Nanobody mutations against an actinomycete HD domain protein

The target is an HD domain-containing protein from an Actinomycetota bacterium: MLKKVQHLYRRWKAMGEGLGTVVPDDVAMTKGLLSDAEFGLWRAMSSADQVHSLQVLHIFEQLVPDATRDEKSAALLHDVAKAISPMSRMARSVATIGSFRRERWRWYRQHEVMAVEVLQRVGSSQRTIELVRRSAQDVVALRLYEADDSV

The starting binder is a nanobody, numbered sequentially along its chain: DVQLVESGGGLVQPGGSLRLSCAYSGSLSRISGLDWYRQAPGKERELVAGILYIAGGYADSTNYADSVKGRFTISRDSAKNTVYLQMNSLKPEDTAVYYCNARVFTRGGAYDYWGQGTQVTVSS

The predicted pose of the binder on its target:
């Protein structure tokens, strides 16, 4: 599994490493996959986060060729929390210091809660939401998390 | 900070219409909630209608309490920094103080800002 994921990532990286932005075909595909409101959220993400979401979707589709629309939507929207409230460079650097681990965990929890609230308001499916919050543990969910962790 | 000022409340007969306005000032986040709540005497404040503001001009997401669906419409005008609540087919049970709320998502968490409220009274 690790070798397959590394191979998929290297192949995708070779194709997309020169891209600093999302290309028109990716925008069209994303608009066709997401609801109008969900697409609005994706468009509010940074260019780097949009590229990352497409990398995750690409790997996920290779691991789970029959993934549902709601599951593919989760790949695209899994980082919406970062778009709402990115973690500062200071917080990232301090996170390995014991006394600050609890405060960093509170930051992640707050941002996860805000992401779920926003996804609920745009009418995302329960499946999409549970995958974004990483609460599902079925095989398809684990493949999505593996794809996300590899990028 | 966000400041919110409601207007448009008043006395209206059953079956009548009112349009509430909420002018907001200050900076919203790229994704913010702009909502109407109401509180009748002796009751808890309840959500009436909400709109999720998303920067970049894509479609807003709207939601309504079951008790107002089909009668009330929430909308916004970005050029005027204003959220509207069009209230049609008003009933006596719609009598309440109506509050505008902005729910702003930031690095420090989600923050709620409230207007002062505007009274709506539906009575013969």
């Amino acid at each position: 599994m690790l070798k397959k994921v590394q191979h998929l990532y290297r192949r995708w990286k070779a194709m997309g490493e020169g891209l600093g932005t999302v290309v028109p075909d990716d925008v069209a595909m994303t608009k066709g996959l997401l609801s109008d409101a969900e697409f609005g959220l994706w468009r509010a993400m940074s260019s780097a986060d949009q590229v990352h979401s497409l990398q995750v979707l690409h790997i996920f589709e290779q691991l789970v060729p029959d993934a549902t629309r709601d599951e593919k939507s989760a790949a695209l929207l899994h980082d919406v929390a970062k778009a709402i409230s990115p973690m500062s460079r200071m917080a990232r650097s301090v996170a390995t210091i014991g006394s600050f681990r609890r405060e960093r965990w509170r930051w992640y929890r707050q941002h996860e809660v805000m992401a779920v609230e926003v996804l609920q308001r745009v009418g995302s499916s329960q499946r999409t939401i549970e995958l974004v919050r990483r609460s599902a543990q079925d095989v398809v969910a684990l493949r999505l998390y593996e794809a996300d962790d590899s990028v | 900070d966000v400041q919110l000022v409601e207007s448009g409340g008043g006395l209206v007969q059953p079956g009548g219409s009112l349009r509430l306005s909420c002018a907001y000032s200050g900076s919203l986040s790229r994704i913010s909630g702009l909502d109407w709540y109401r509180q009748a005497p002796g009751k808890e404040r309840e959500l009436v209608a909400g709109i999720l503001y998303i920067a970049g001009g894509y479609a807003d997401s709207t939601n309504y309490a079951d008790s107002v669906k089909g009668r009330f419409t929430i909308s916004r005008d970005s050029a005027k920094n204003t959220v509207y609540l069009q209230m049609n087919s008003l009933k006596p049970e719609d009598t309440a103080v109506y509050y505008c709320n902005a729910r702003v998502f930031t690095r420090g968490g989600a923050y709620d800002y409230w207007g002062q409220g505007t009274q709506v009274t539906v009575s013969s």

All structures and binding effects described here come from computation rather than measurement.

Is binding to the target worse or better with D35Q?

Prediction: Much worse. In the template (the best design so far, initially the starting nanobody), D35 of CDR1 forms a salt bridge with target R121. The variant has no reliable pose. Glutamine can hydrogen-bond but is neutral, so the missing charge may be part of the cost.

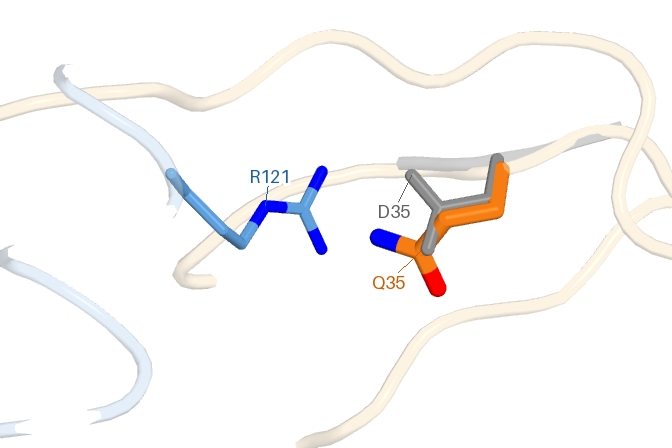
D35Q near target R121, overlaid on the template's pose, with the old side chain gray, the new one orange and the target blue. Throughout, dashed lines are the polar contacts of just the one model drawn; the text counts only contacts that most of the models share.

Would you expect I51T/Y58W/T106V to destabilise the binder–target complex?

Prediction: Yes, the complex is likely destabilised. In the template's CDR2, Y58 lies against target F39 and R43 and hydrogen-bonds to the latter. Binder I51 and T106 make backbone hydrogen bonds to target R121 and S85, respectively. Tryptophan adds bulk, and the other mutations alter polarity, but the variant's placement is uncertain and none can be singled out.

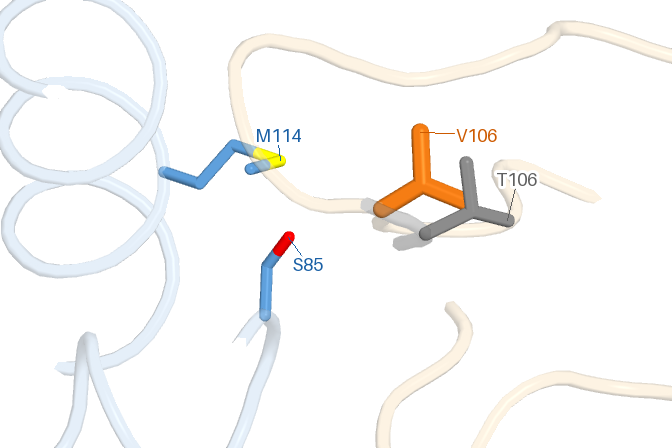
T106V with target S85 and M114, overlaid on the template's pose.

Is G33D/G50I/R107D an upgrade?

Prediction: No, a large downgrade. Binder G33 and G50 only graze target R121, while R107 in CDR3 rests on target P86 and makes a backbone hydrogen bond to target S85. No dependable pose emerges. Crowding where the glycines were could be responsible, as could the charge reversal.

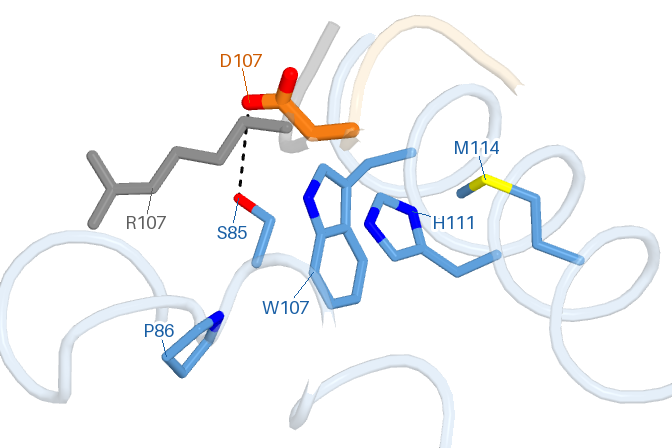
R107D with target S85, P86, W107, H111 and M114.

Does F105L make binding worse or better?

Prediction: Worse. F105 in CDR3 sits against target I84, M114, E117 and V118, a mostly hydrophobic patch. Leucine is also hydrophobic, yet leaves the pose in doubt, suggesting that the patch favors the broad aromatic ring.

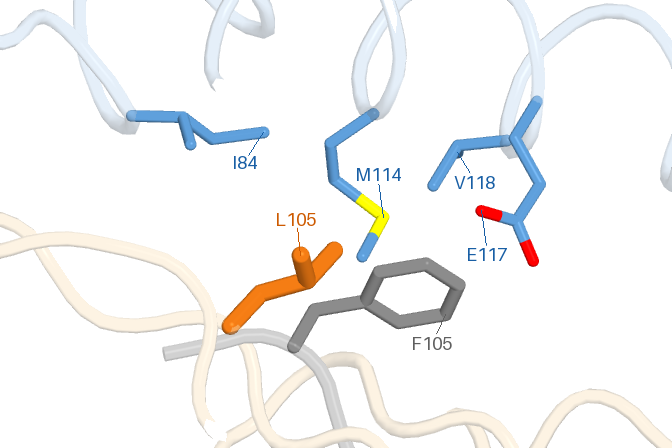
F105L among target I84, M114, E117 and V118.

Would you expect Y58R/F105I/G108D to destabilise the complex?

Prediction: Yes, it is likely much less stable. The binder gives up the F105 ring again, takes a positive charge at position 58 beside target R43, and gains an acid where G108 brushed target Q110. The model cannot settle on a pose. Losing the ring probably contributes, given F105L, though the effects are not separated.

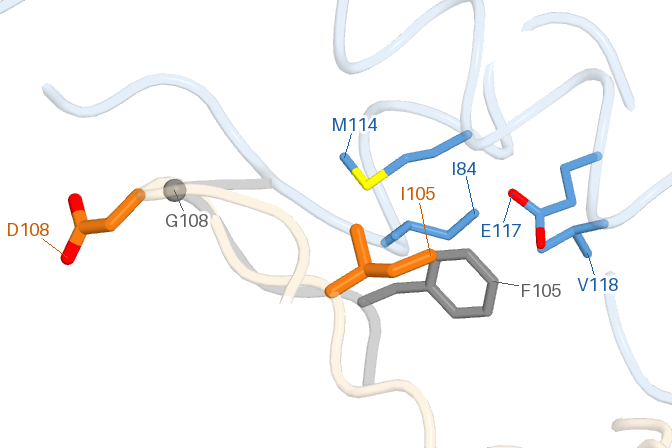
F105I and G108D with target I84, M114, E117 and V118, overlaid on the template's pose.

Is R103N an upgrade?

Prediction: No, a steep downgrade. R103 in CDR3 lies along target E117 and forms a salt bridge with it. Asparagine is shorter and uncharged, which plausibly explains why the variant finds no secure placement.

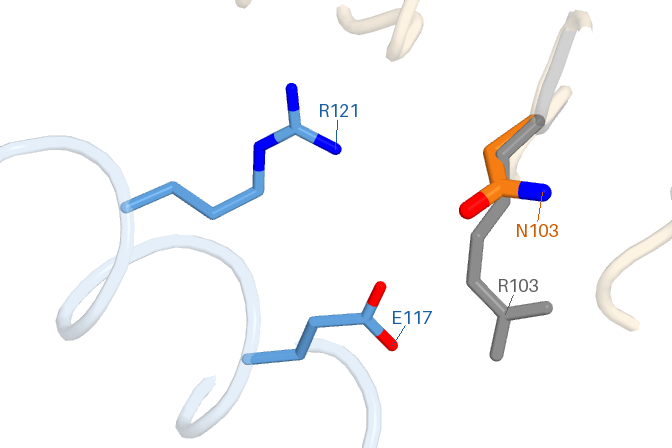
R103N near target E117 and R121, overlaid on the template's pose.

Is binding worse or better with D35Y/G50W/L52Y?

Prediction: Far worse. All these binder positions face target R121: D35 pairs with its charge, L52 leans on it and G50 skims it. The variant's pose is unresolved. Large aromatics probably overcrowd this spot, and the salt bridge is no longer possible.

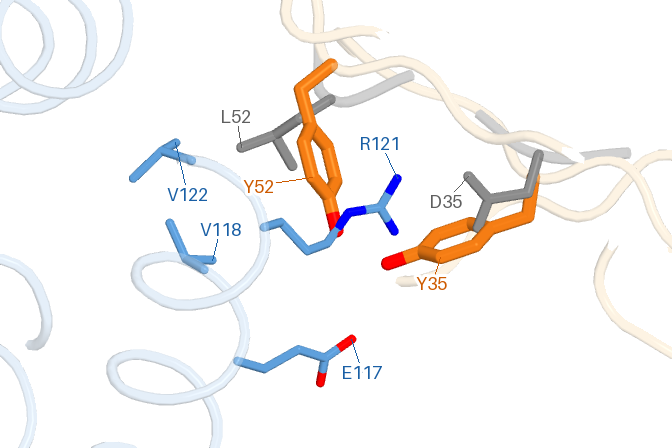
L52Y and D35Y with target E117, V118, R121 and V122, overlaid on the template's pose.

Would you expect D35E to destabilise the complex?

Prediction: Yes, likely by a wide margin. Glutamate keeps the charge that binder D35 offers target R121, yet no trustworthy pose results. Since glutamine also fares badly and both are one carbon longer, the site seems to need the short reach of aspartate.

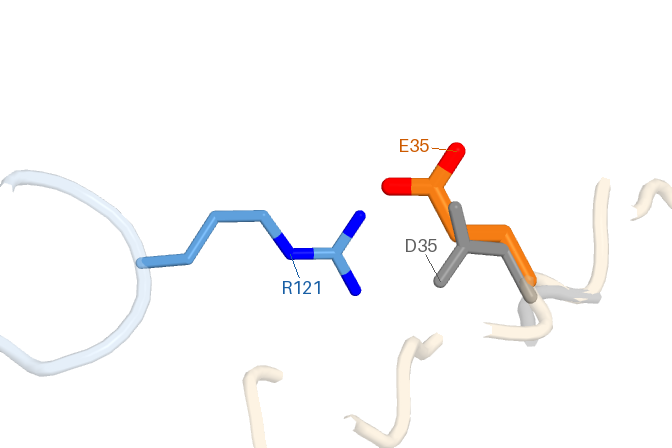
D35E near target R121, overlaid on the template's pose.

Is R30Q/I51P/G108I an upgrade?

Prediction: No, a major downgrade. In the template, R30 of CDR1 hydrogen-bonds to the backbone of target A44, the I51 backbone bonds to target R121, and G108 lies at the edge of target Q110. Glutamine shortens the reach, while proline and isoleucine restrict the backbone. Any of these could matter, and the variant's contacts cannot be read with confidence.

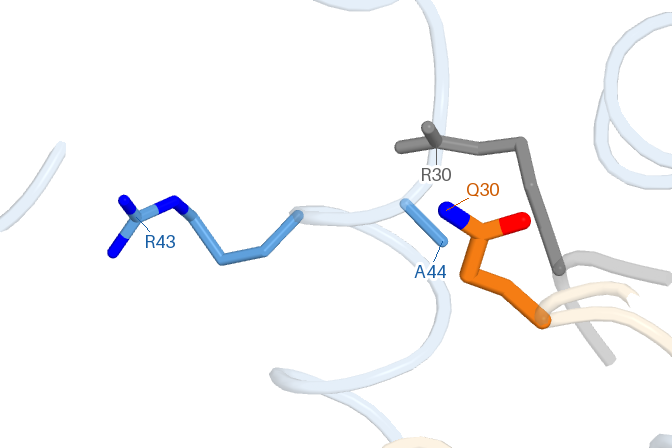
R30Q near target R43 and A44, overlaid on the template's pose.

Is binding worse or better with R103W?

Prediction: Much worse, with no convincing pose. Tryptophan offers plenty of surface but cannot replace the binder's salt bridge to target E117. With small and large neutral residues both faring badly here, the positive charge looks important.

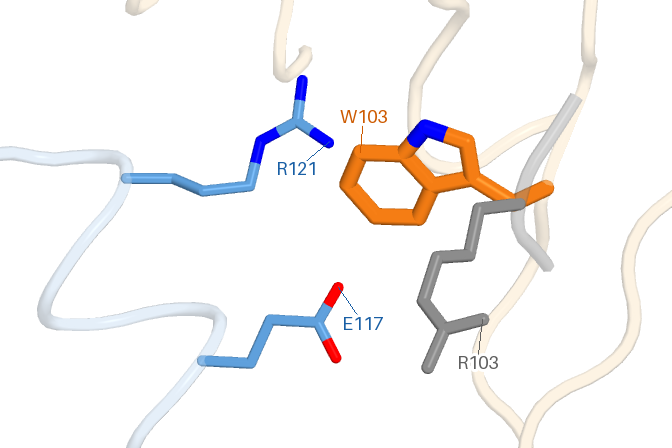
R103W near target E117 and R121, overlaid on the template's pose.

Would you expect L52K/I54T/Y58F to destabilise the complex?

Prediction: Yes, likely severely. In CDR2, lysine brings a like charge to where L52 met target R121. Threonine makes the I54 contact with target G40 and L41 more polar, and phenylalanine lacks the Y58 hydroxyl near target R43. The variant has no clear docking position, and the blame cannot be divided.

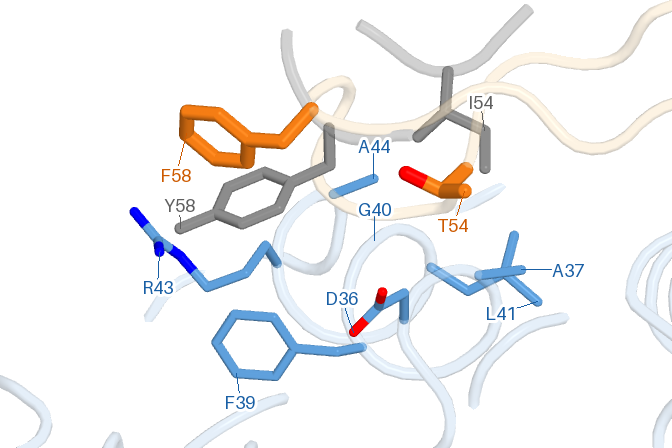
Y58F and I54T with target D36, A37, F39, G40, L41, R43 and A44, overlaid on the template's pose.

Is G50P an upgrade?

Prediction: No, a downgrade. G50 in CDR2 only grazes target R121, and proline makes no lasting contact. Elsewhere, framework S61 loses its hydrogen bond to the backbone of target R121 and its contact with target V122, while binder R103 comes close to the like-charged R121. The rigid proline may distort its surroundings.

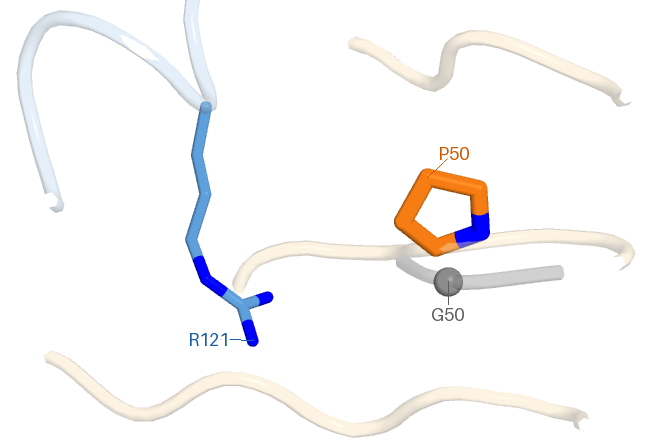
G50P near target R121.

Is binding to the target worse or better with R107F?

Prediction: Better. Binder position 107 keeps its backbone hydrogen bond to target S85, but trades contact with target P86 for target M87, A91 and W107. These nonpolar residues plausibly suit an aromatic ring better than a charged side chain. The gain comes even though binder Y58 loses its hydrogen bond to target R43. This variant becomes the template.

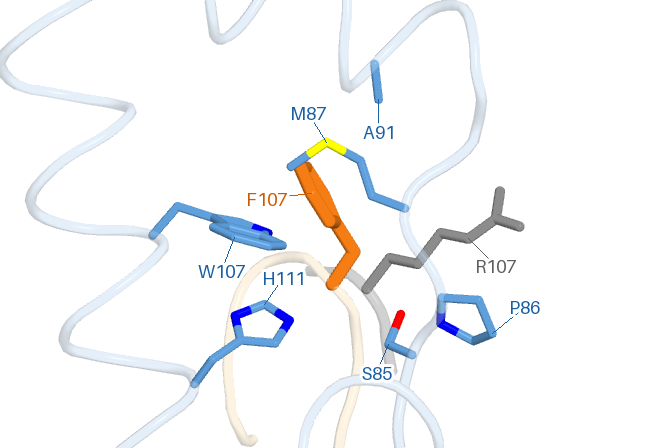
R107F with target S85, P86, M87, A91, W107 and H111.

Would you expect A59F/V104L/G108H to destabilise the complex?

Prediction: No, the complex is likely stabilised. In CDR2, A59 made no lasting contact, whereas F59 reaches target D36 and A37. In CDR3, position 104 still has no persistent partner and position 108 still only brushes target Q110. Binder R30 adds a hydrogen bond to the backbone of target A83, and the binder F107 backbone adds one to target H111. Against that, binder I31 leaves target L41 and binder R103 nears the like-charged target R121. The new ring is a plausible contributor but is not tested alone. All three mutations join the template.

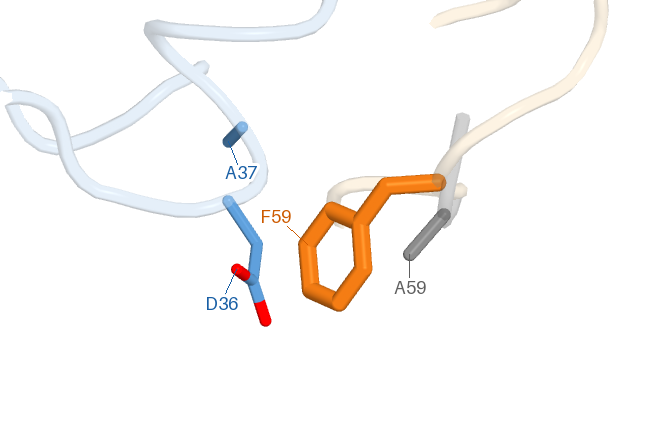
A59F beside target D36 and A37.

Is I54V/R103T/F107R an upgrade?

Prediction: No, a large downgrade, and the pose becomes unreliable. The binder shortens its side chain against target G40 and L41, gives up the salt bridge to target E117, and removes the ring against target S85, M87 and W107. Earlier single mutations suggest that the last two changes both hurt.

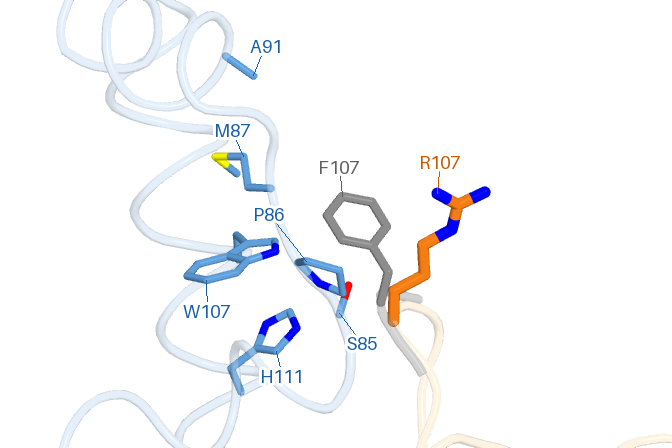
F107R with target S85, P86, M87, A91, W107 and H111.

Is binding worse or better with R30V/D35Q/F105D?

Prediction: Far worse, with no well-defined pose. Valine cannot make binder R30's hydrogen bonds to the backbone of target A44 and A83, and D35Q was already costly alone. F105D puts an acid against a hydrophobic patch and beside target E117, which probably adds to the damage.

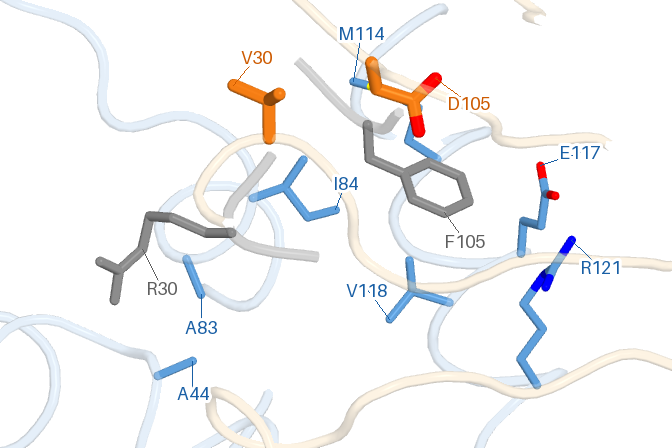
F105D and R30V with target A44, A83, I84, M114, E117, V118 and R121, overlaid on the template's pose.

Would you expect G33A/A55P/Y58E to destabilise the complex?

Prediction: No, the complex is likely stabilised. In CDR1, A33 now rests against target R121, which glycine only skimmed. In CDR2, P55 meets target A44, where alanine had no regular partner. E58 makes only slight contact with target R43, less than tyrosine did, and no salt bridge appears. Binder R30 and I54 add contacts with target A44 and A37, respectively, and binder F59 shifts from target A37 to F39. Closer nonpolar packing may explain the gain, though no mutation is isolated. All three are kept.

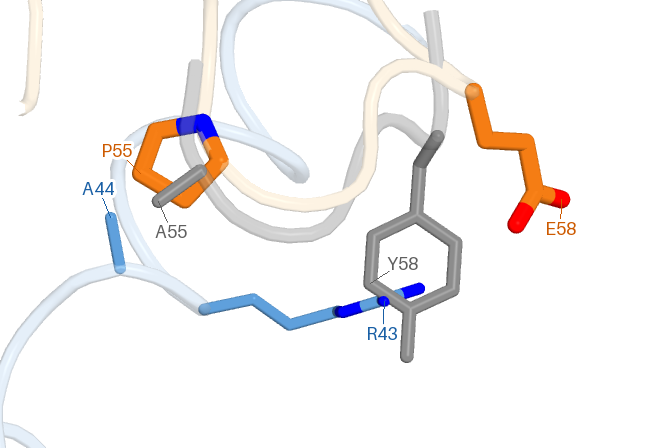
Y58E and A55P with target R43 and A44.

Which design comes out best overall?

The last template, G33A/A55P/Y58E/A59F/V104L/R107F/G108H, has a confidently modelled interface and is predicted to bind far better than the start: DVQLVESGGGLVQPGGSLRLSCAYSGSLSRISALDWYRQAPGKERELVAGILYIPGGEFDSTNYADSVKGRFTISRDSAKNTVYLQMNSLKPEDTAVYYCNARLFTFHGAYDYWGQGTQVTVSS

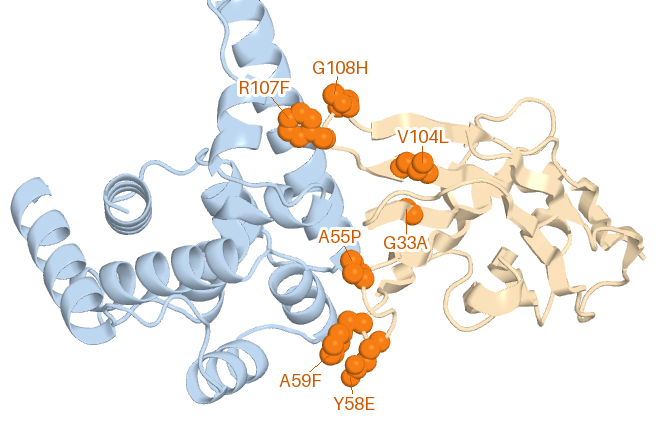
The final complex, with the target pale blue, the binder pale orange and the side chains that differ from the start as orange spheres.

What does this target want from a binder?

The predictions favor a short acid at binder position 35 for target R121, and arginine at 103 for target E117. They also favor aromatic rings in CDR3: F105 against target I84, M114, E117 and V118, and F107 against target M87, A95 and W107. These preferences have the firmest support, since each is tested by a single mutation.

With less certainty, they favor nonpolar I54, P55 and F59 in the binder along the target helix from D36 to A44, and a long hydrogen-bond donor, R30, reaching the target backbone at A44 and A83. Around target R121, the preferred binder has a small A33, a nonpolar L52, glycine at 50 and the hydrogen bond from S61. Tyrosine at binder position 58 appears dispensable.

The changes to avoid, on these predictions, are lengthening or neutralising D35, removing the charge of R103, taking the ring from F105 or F107, and putting proline, or probably any bulky residue, at position 50.